Scientist: The target is a DUF1033 domain-containing protein from Carnobacterium: MFQVIELQGEYEPWWFFDDWKEQISQIKTFEIFDEALIDYQKKFELLYNEFPSYQTKKQYLAAFWDDEQNEYCPECEDDIQLFHSVMLLKEYNVIE

The starting binder is a nanobody: EVQLVESGGGLVQAGGSLRLSCVASGITISNTDMAWYRQPPGNERDWVATIGTRFPFYADSVKGRFTVSRDNAKNTLYLQMNSLEPEDTATYYCWDLDNNIWGQGTLVTVSS

Modelled complex:
Amino acid sequence: MFQVIELQGEYEPWWFFDDWKEQISQIKTFEIFDEALIDYQKKFELLYNEFPSYQTKKQYLAAFWDDEQNEYCPECEDDIQLFHSVMLLKEYNVIE
Amino acid sequence: EVQLVESGGGLVQAGGSLRLSCVASGITISNTDMAWYRQPPGNERDWVATIGTRFPFYADSVKGRFTVSRDNAKNTLYLQMNSLEPEDTATYYCWDLDNNIWGQGTLVTVSS
């Protein structure tokens, strides 16, 4: 099973901190890799068109942001960078 | 009738380059997602590259060596293959993802 995962939160998706699943906004699951790949690529292109900055890691991990779009963090008492991310995983693991 | 026809395959030494073409007829490819796949001898088809309306994607094994592009005036999809390796030996197919149409394939053989 393959997952295309959309996330929004305080850090890029490739860190996988213990609470990383709290950033998930949507998961879509596929049995066939090529269907998941197409879904990932369409979501990637939507974010690519919306945000001026992005970074990728490995084959299928991407984070997007705008330096001018921050979110206030009450616990930090400061603004933090908000990331909009998409990943393609296999059995919830990074595809190497 | 809708057709995709690949060409440009052949025999090349390792380190060499080839340019594949995929000419579309019966459809316009300017606003469709298009892809290149390859089938190594005795194996399943593997994804190589996708070109959406704006962004190209590459399999990790070809990133930095292959470039996918589109010439809308000629209704043609291209795959520029550089620094070819024996592992790149395969029949290469173009695919119109949106209409689910495959070409017939063109054979690339890379000798060591």
């Amino acid at each position: 099973m393959f997952q295309v995962i959309e996330l929004q939160g305080e850090y890029e998706p490739w860190w996988f901190f213990d609470d990383w699943k709290e950033q998930i906004s949507q998961i879509k699951t596929f049995e066939i890799f090529d269907e998941a790949l197409i879904d990932y690529q369409k979501k990637f292109e939507l974010l690519y068109n919306e945000f001026p900055s992005y970074q990728t890691k490995k084959q299928y991990l991407a984070a997007f942001w705008d330096d001018e779009q921050n979110e206030y963090c009450p616990e930090c008492e400061d603004d933090i960078q908000l990331f909009h991310s998409v990943m393609l995983l296999k059995e919830y693991n990074v595809i190497e | 009738e809708v057709q995709l026809v690949e060409s440009g395959g052949g025999l090349v030494q390792a380190g060499g380059s080839l340019r594949l073409s995929c000419v579309a007829s019966g459809i316009t490819i300017s606003n469709t997602d298009m892809a290149w796949y390859r089938q190594p001898p005795g194996n399943e088809r593997d994804w190589v590259a996708t070109i959406g309306t704006r962004f190209p994607f590459y399999a990790d094994s070809v990133k930095g060596r292959f470039t996918v592009s589109r010439d809308n005036a000629k209704n043609t999809l291209y795959l520029q293959m550089n620094s070819l390796e024996p592992e790149d030996t395969a029949t290469y197919y173009c695919w119109d993802l949106d209409n689910n149409i495959w070409g017939q394939g063109t054979l690339v053989t890379v000798s060591s």

Which site are we discussing?

Colleague: Numbering each chain sequentially, it is mainly a helical stretch of the target, mixing hydrophobic F33, L37, I38, F44 and Y48 with polar or charged D34, Q41, K42, E45 and N49. All structures and outcomes here come from computation, not from experiments. The starting nanobody, our first reference, has no reliably predicted pose.

Scientist: What do the binder replacements G52->R in CDR2 and L97->M in CDR3 do?

Colleague: They are predicted to impair binding. A flexible glycine becomes large and cationic, and leucine loses its branching. Neither design docks convincingly, so contacts cannot explain the result.

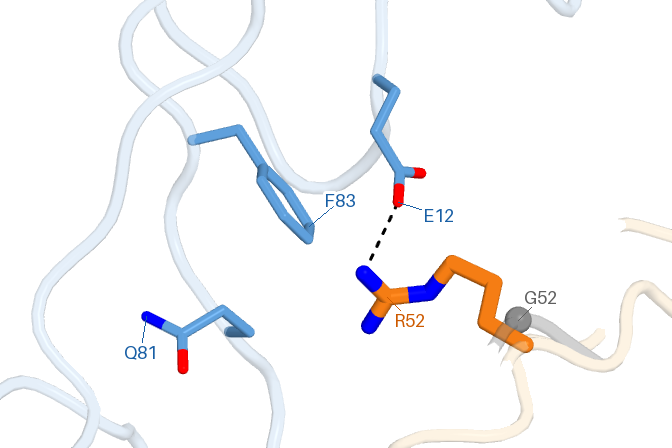
G52->R near target E12, Q81 and F83 (blue), with the old binder laid onto the new pose, the old residue gray and the new orange. In every panel, a dashed line is a polar contact in that particular model; the text follows the consensus of the predictions, so the two can differ.

Scientist: And R54->S with F57->I, both in CDR2?

Colleague: Predicted affinity falls. The loop gives up a positive charge and an aromatic ring, and its placement stays uncertain.

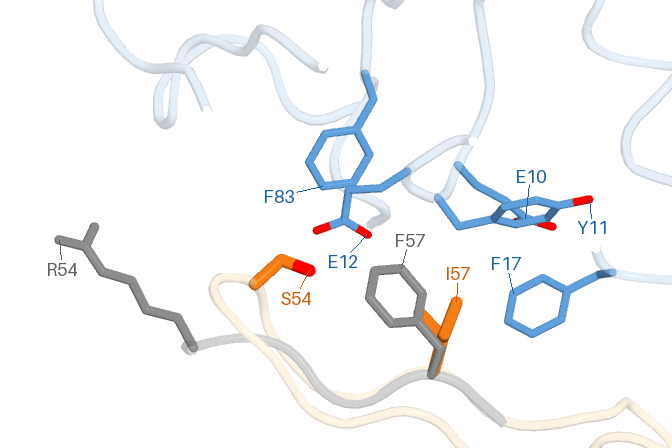
R54->S and F57->I overlaid in the variant's pose, near target Y11, E12 and F17.

Scientist: What about T53->I with F55->L?

Colleague: That variant underperforms in silico. Aliphatic side chains replace a hydroxyl-bearing one and a ring in CDR2, with no dependable contacts to interpret.

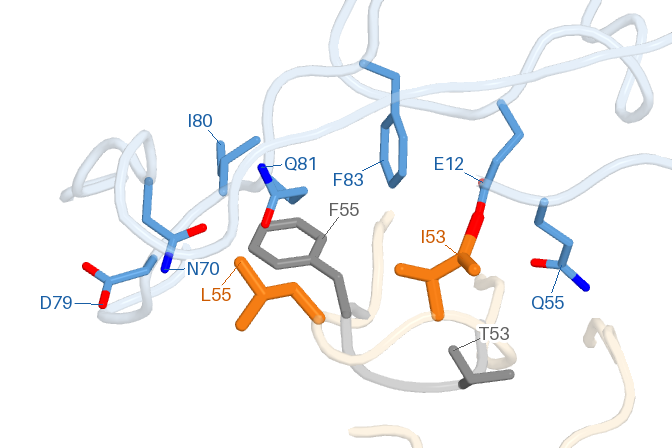
T53->I and F55->L overlaid in the variant's pose, near target D79, I80 and Q81.

Scientist: T50->H with A59->T?

Colleague: The predicted effect is negative. Both ends of CDR2 gain bulk, and the pose remains unresolved.

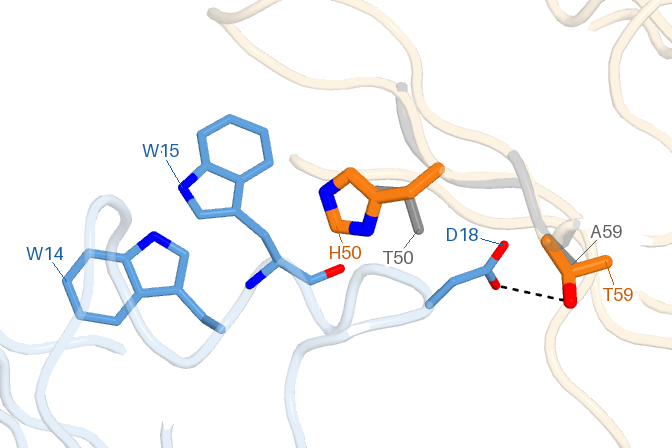
T50->H and A59->T overlaid in the variant's pose, near target W14, W15 and D18.

Scientist: Suppose both CDR2 phenylalanines change, F55->V and F57->V?

Colleague: The calculation disfavors it. Losing aromatic surface may matter, but that is an inference without a trustworthy pose.

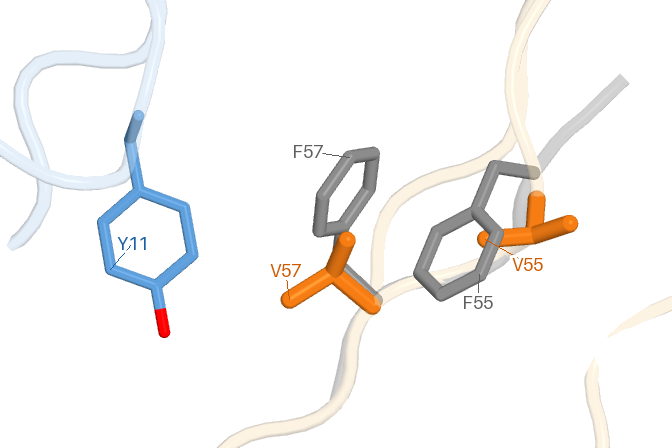
F55->V and F57->V overlaid in the variant's pose, near target Y11.

Scientist: And F55->V with D98->W?

Colleague: Predicted affinity drops. CDR2 loses a ring while CDR3 trades an acid for one, and no clear docking emerges.

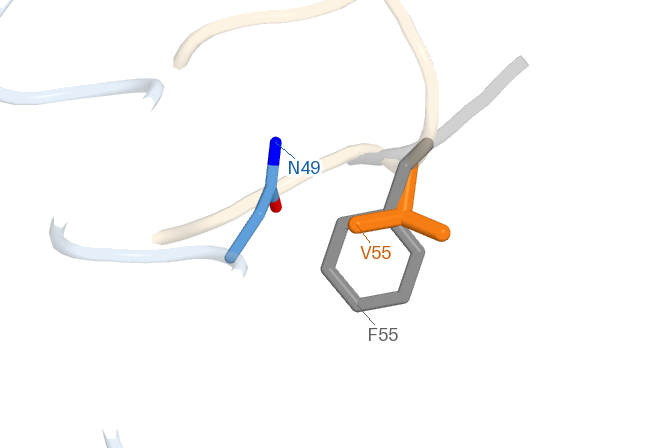
F55->V overlaid in the variant's pose, near target N49.

Scientist: How about D33->A in CDR1 with F55->S?

Colleague: This is predicted to impair binding. Both side chains shrink, shedding a charge and a hydrophobic face whose partners, if any, are unknown.

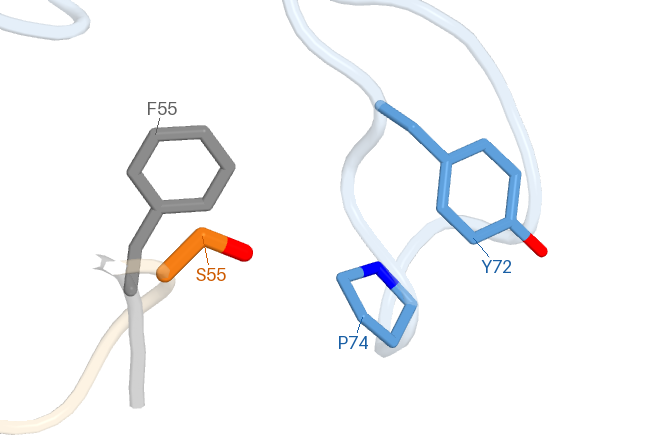
F55->S overlaid in the variant's pose, near target Y72 and P74.

Scientist: T53->A with F55->V?

Colleague: It underperforms the reference in silico. Trimming these CDR2 side chains leaves the nanobody without a defined site.

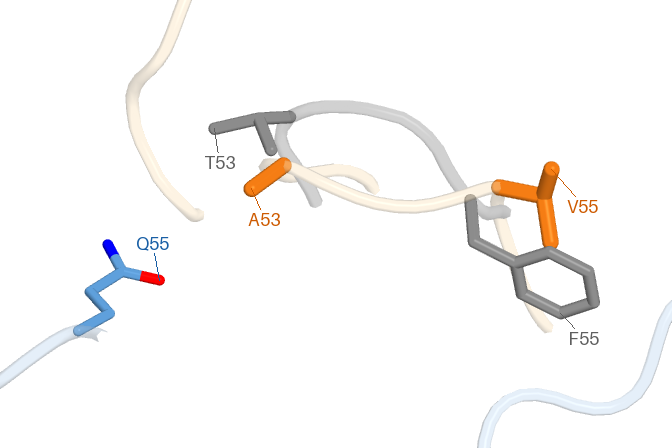
T53->A and F55->V overlaid in the variant's pose, near target Q55.

Scientist: What happens with G52->K and R54->E?

Colleague: The pair is disfavored by the calculation. CDR2 gains one charge and reverses another, but the model is too uncertain to assign salt bridges.

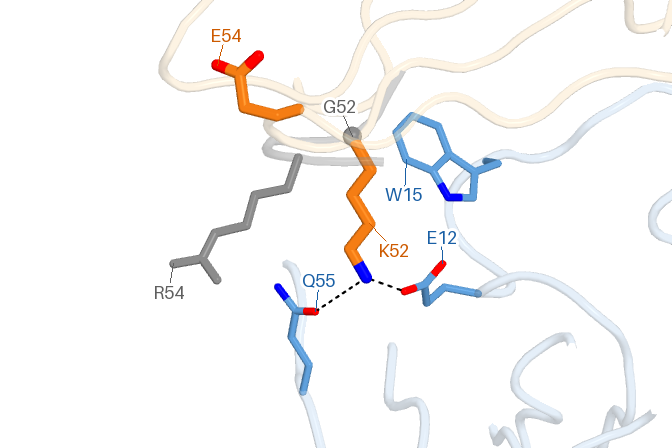
G52->K and R54->E overlaid in the variant's pose, near target E12, W15 and Q55.

Scientist: And R54->S with F55->N?

Colleague: Predicted affinity falls. Two large neighbors become small, neutral and polar, again without a credible pose.

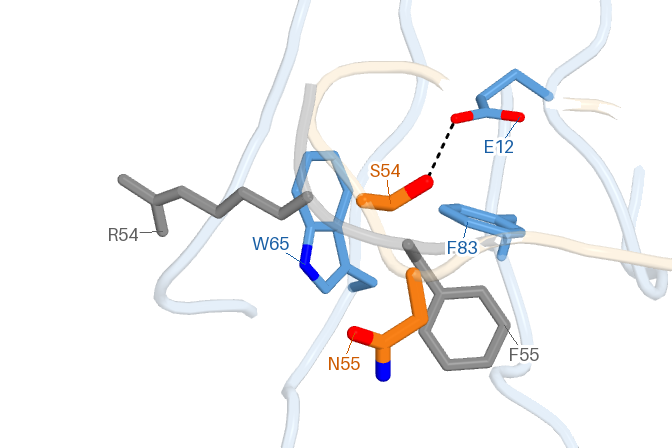
R54->S and F55->N overlaid in the variant's pose, near target E12, W65 and F83.

Scientist: F55->L with W95->I?

Colleague: The predicted effect is negative. CDR2 and CDR3 each exchange an aromatic side chain for a smaller aliphatic one; no reliable contacts show which matters.

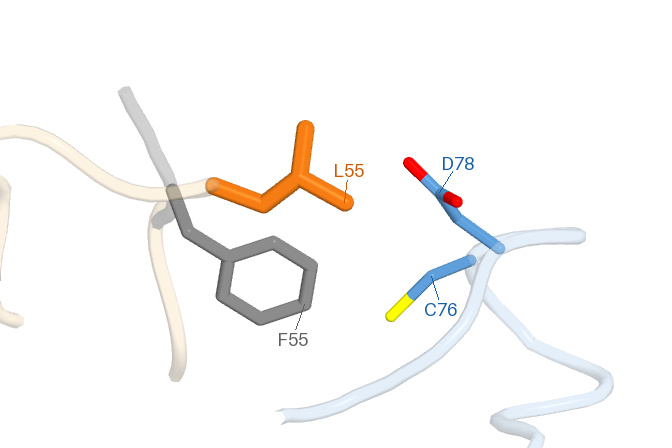
F55->L overlaid in the variant's pose, near target C76 and D78.

Scientist: What of T50->S with L97->H?

Colleague: They are predicted to impair binding. CDR2 loses a methyl group and CDR3 becomes more polar, with docking still unsettled. The starting nanobody remains the reference.

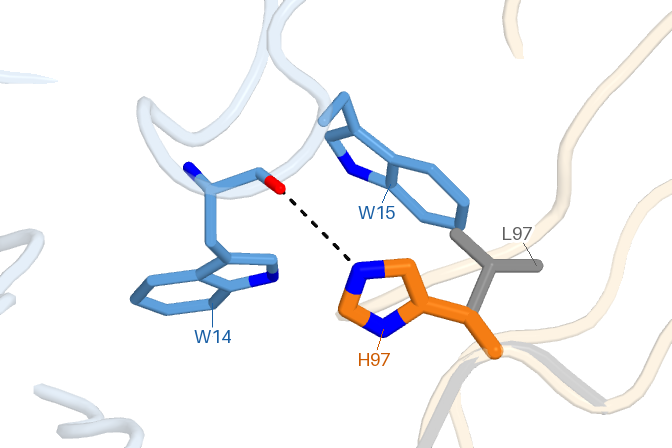
L97->H overlaid in the variant's pose, near target W14 and W15.

Scientist: And G52->V with T53->R?

Colleague: Predicted affinity rises sharply, and this variant becomes the reference. The nanobody now has a well-defined pose on the helix. Its V52 rests against target Q41, K42 and E45, while its R53 lies against target E45 and forms a salt bridge with it.

Valine plausibly covers the hydrocarbon stems of those long polar side chains and stiffens the loop, while arginine complements the acid. The earlier arginine and lysine at binder position 52 may be too long or clash electrostatically with target K42. All these replacements come in pairs, though, so none earns individual credit or blame.

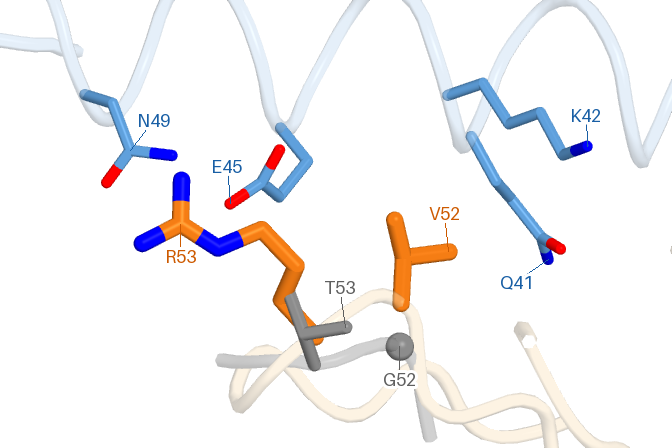
G52->V and T53->R with target Q41, K42, E45 and N49.

Scientist: From that reference, what do F57->Y and W95->F do?

Colleague: They are predicted to impair binding severely, so neither is kept. In the reference, binder F57 sits against target Q41 and F44, and binder W95 against target I38; the variant loses its reliable pose altogether. The added hydroxyl may be hard to accommodate, or the smaller ring may cover I38 poorly. Even conservative aromatic exchanges can be costly in these predictions.

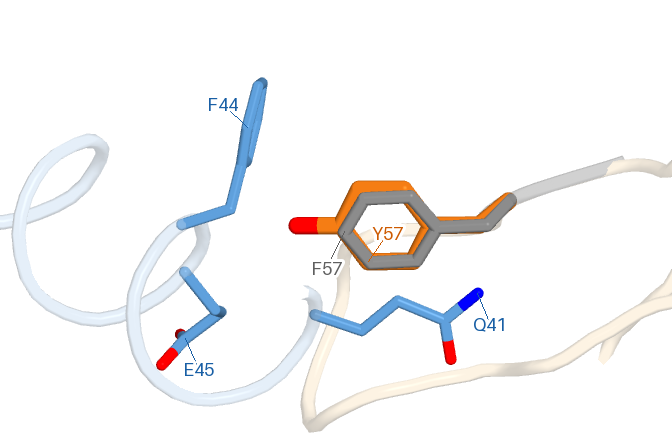
F57->Y laid onto the earlier design's pose, with target Q41, F44 and E45.

Scientist: What about F55->V with L97->I?

Colleague: This variant outperforms the reference in silico and takes its place. Binder F55 touches target F44 and Y48; V55 keeps both and also reaches target E45. Binder position 97 meets target I38 with either side chain. The compact valine may settle closer to the helix, though isoleucine could contribute too. F55->V also appears in three disfavored variants, so its value may depend on the accompanying replacement or on CDR2 already being docked.

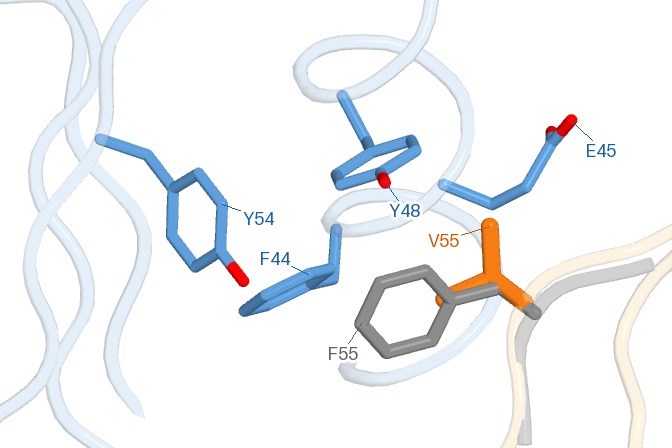
F55->V with target F44, E45, Y48 and Y54.

Scientist: And D33->I with R54->E?

Colleague: The pair is predicted to improve binding, and both are carried forward. Binder D33 has a salt bridge to target K42; I33 gives that up and lies against target K42 and E45. Binder R54 has no consistent partner, whereas E54 hydrogen-bonds to target Y48.

Other contacts shift too. Binder R53 loses its salt bridge to target E45 but gains contact with target Y48 and a hydrogen bond to target N49. Binder W47 reaches target F33, while binder T50 loses its hydrogen bond to target Q41 and binder V55 leaves target E45. The new packing and hydrogen bonds seem to outweigh the lost salt bridges, although the two replacements cannot be separated.

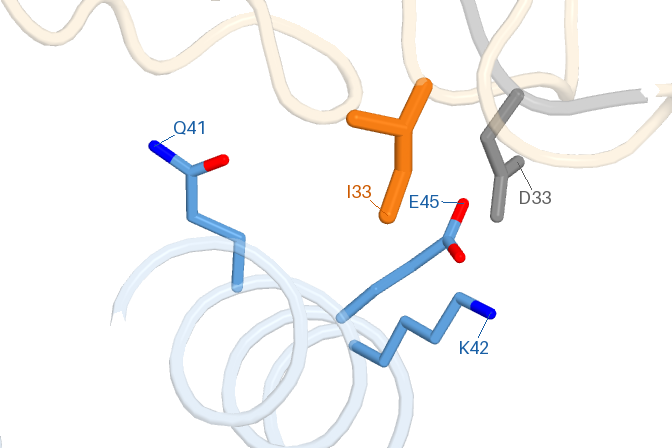
D33->I with target Q41, K42 and E45.

Scientist: Which design comes out best overall?

Colleague: The one carrying D33->I, G52->V, T53->R, R54->E, F55->V and L97->I, with a confidently modelled interface and predicted binding far better than at the start: EVQLVESGGGLVQAGGSLRLSCVASGITISNTIMAWYRQPPGNERDWVATIVREVPFYADSVKGRFTVSRDNAKNTLYLQMNSLEPEDTATYYCWDIDNNIWGQGTLVTVSS

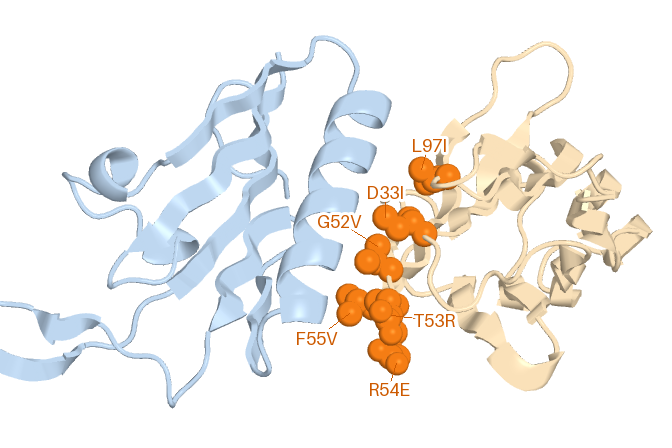
The final complex, with the target pale blue, the binder pale orange and side chains that differ from the start as orange spheres.

Scientist: So what does this target want from a binder?

Colleague: The predictions favor branched hydrophobic side chains along the helix: binder I33 against target K42 and E45, V52 against target Q41 and E45, V55 against target F44, Y48 and Y54, and I97 against target I38. They also favor keeping the binder's aromatics, with F57 against target Y40, Q41, F44 and Q59, W95 on target I38, and framework W47 on target F33 and L37.

Around that packing they favor hydrogen-bonding groups: binder R53 to target N49, E54 to target Y48, framework Y37 to target D34, and a backbone hydrogen bond linking binder Y58 with target Q59.

They argue against combining F57->Y with W95->F, and against treating every salt bridge as essential. Binder D98 remains near the like-charged target E45, a possible liability, though no variant changes it in this pose.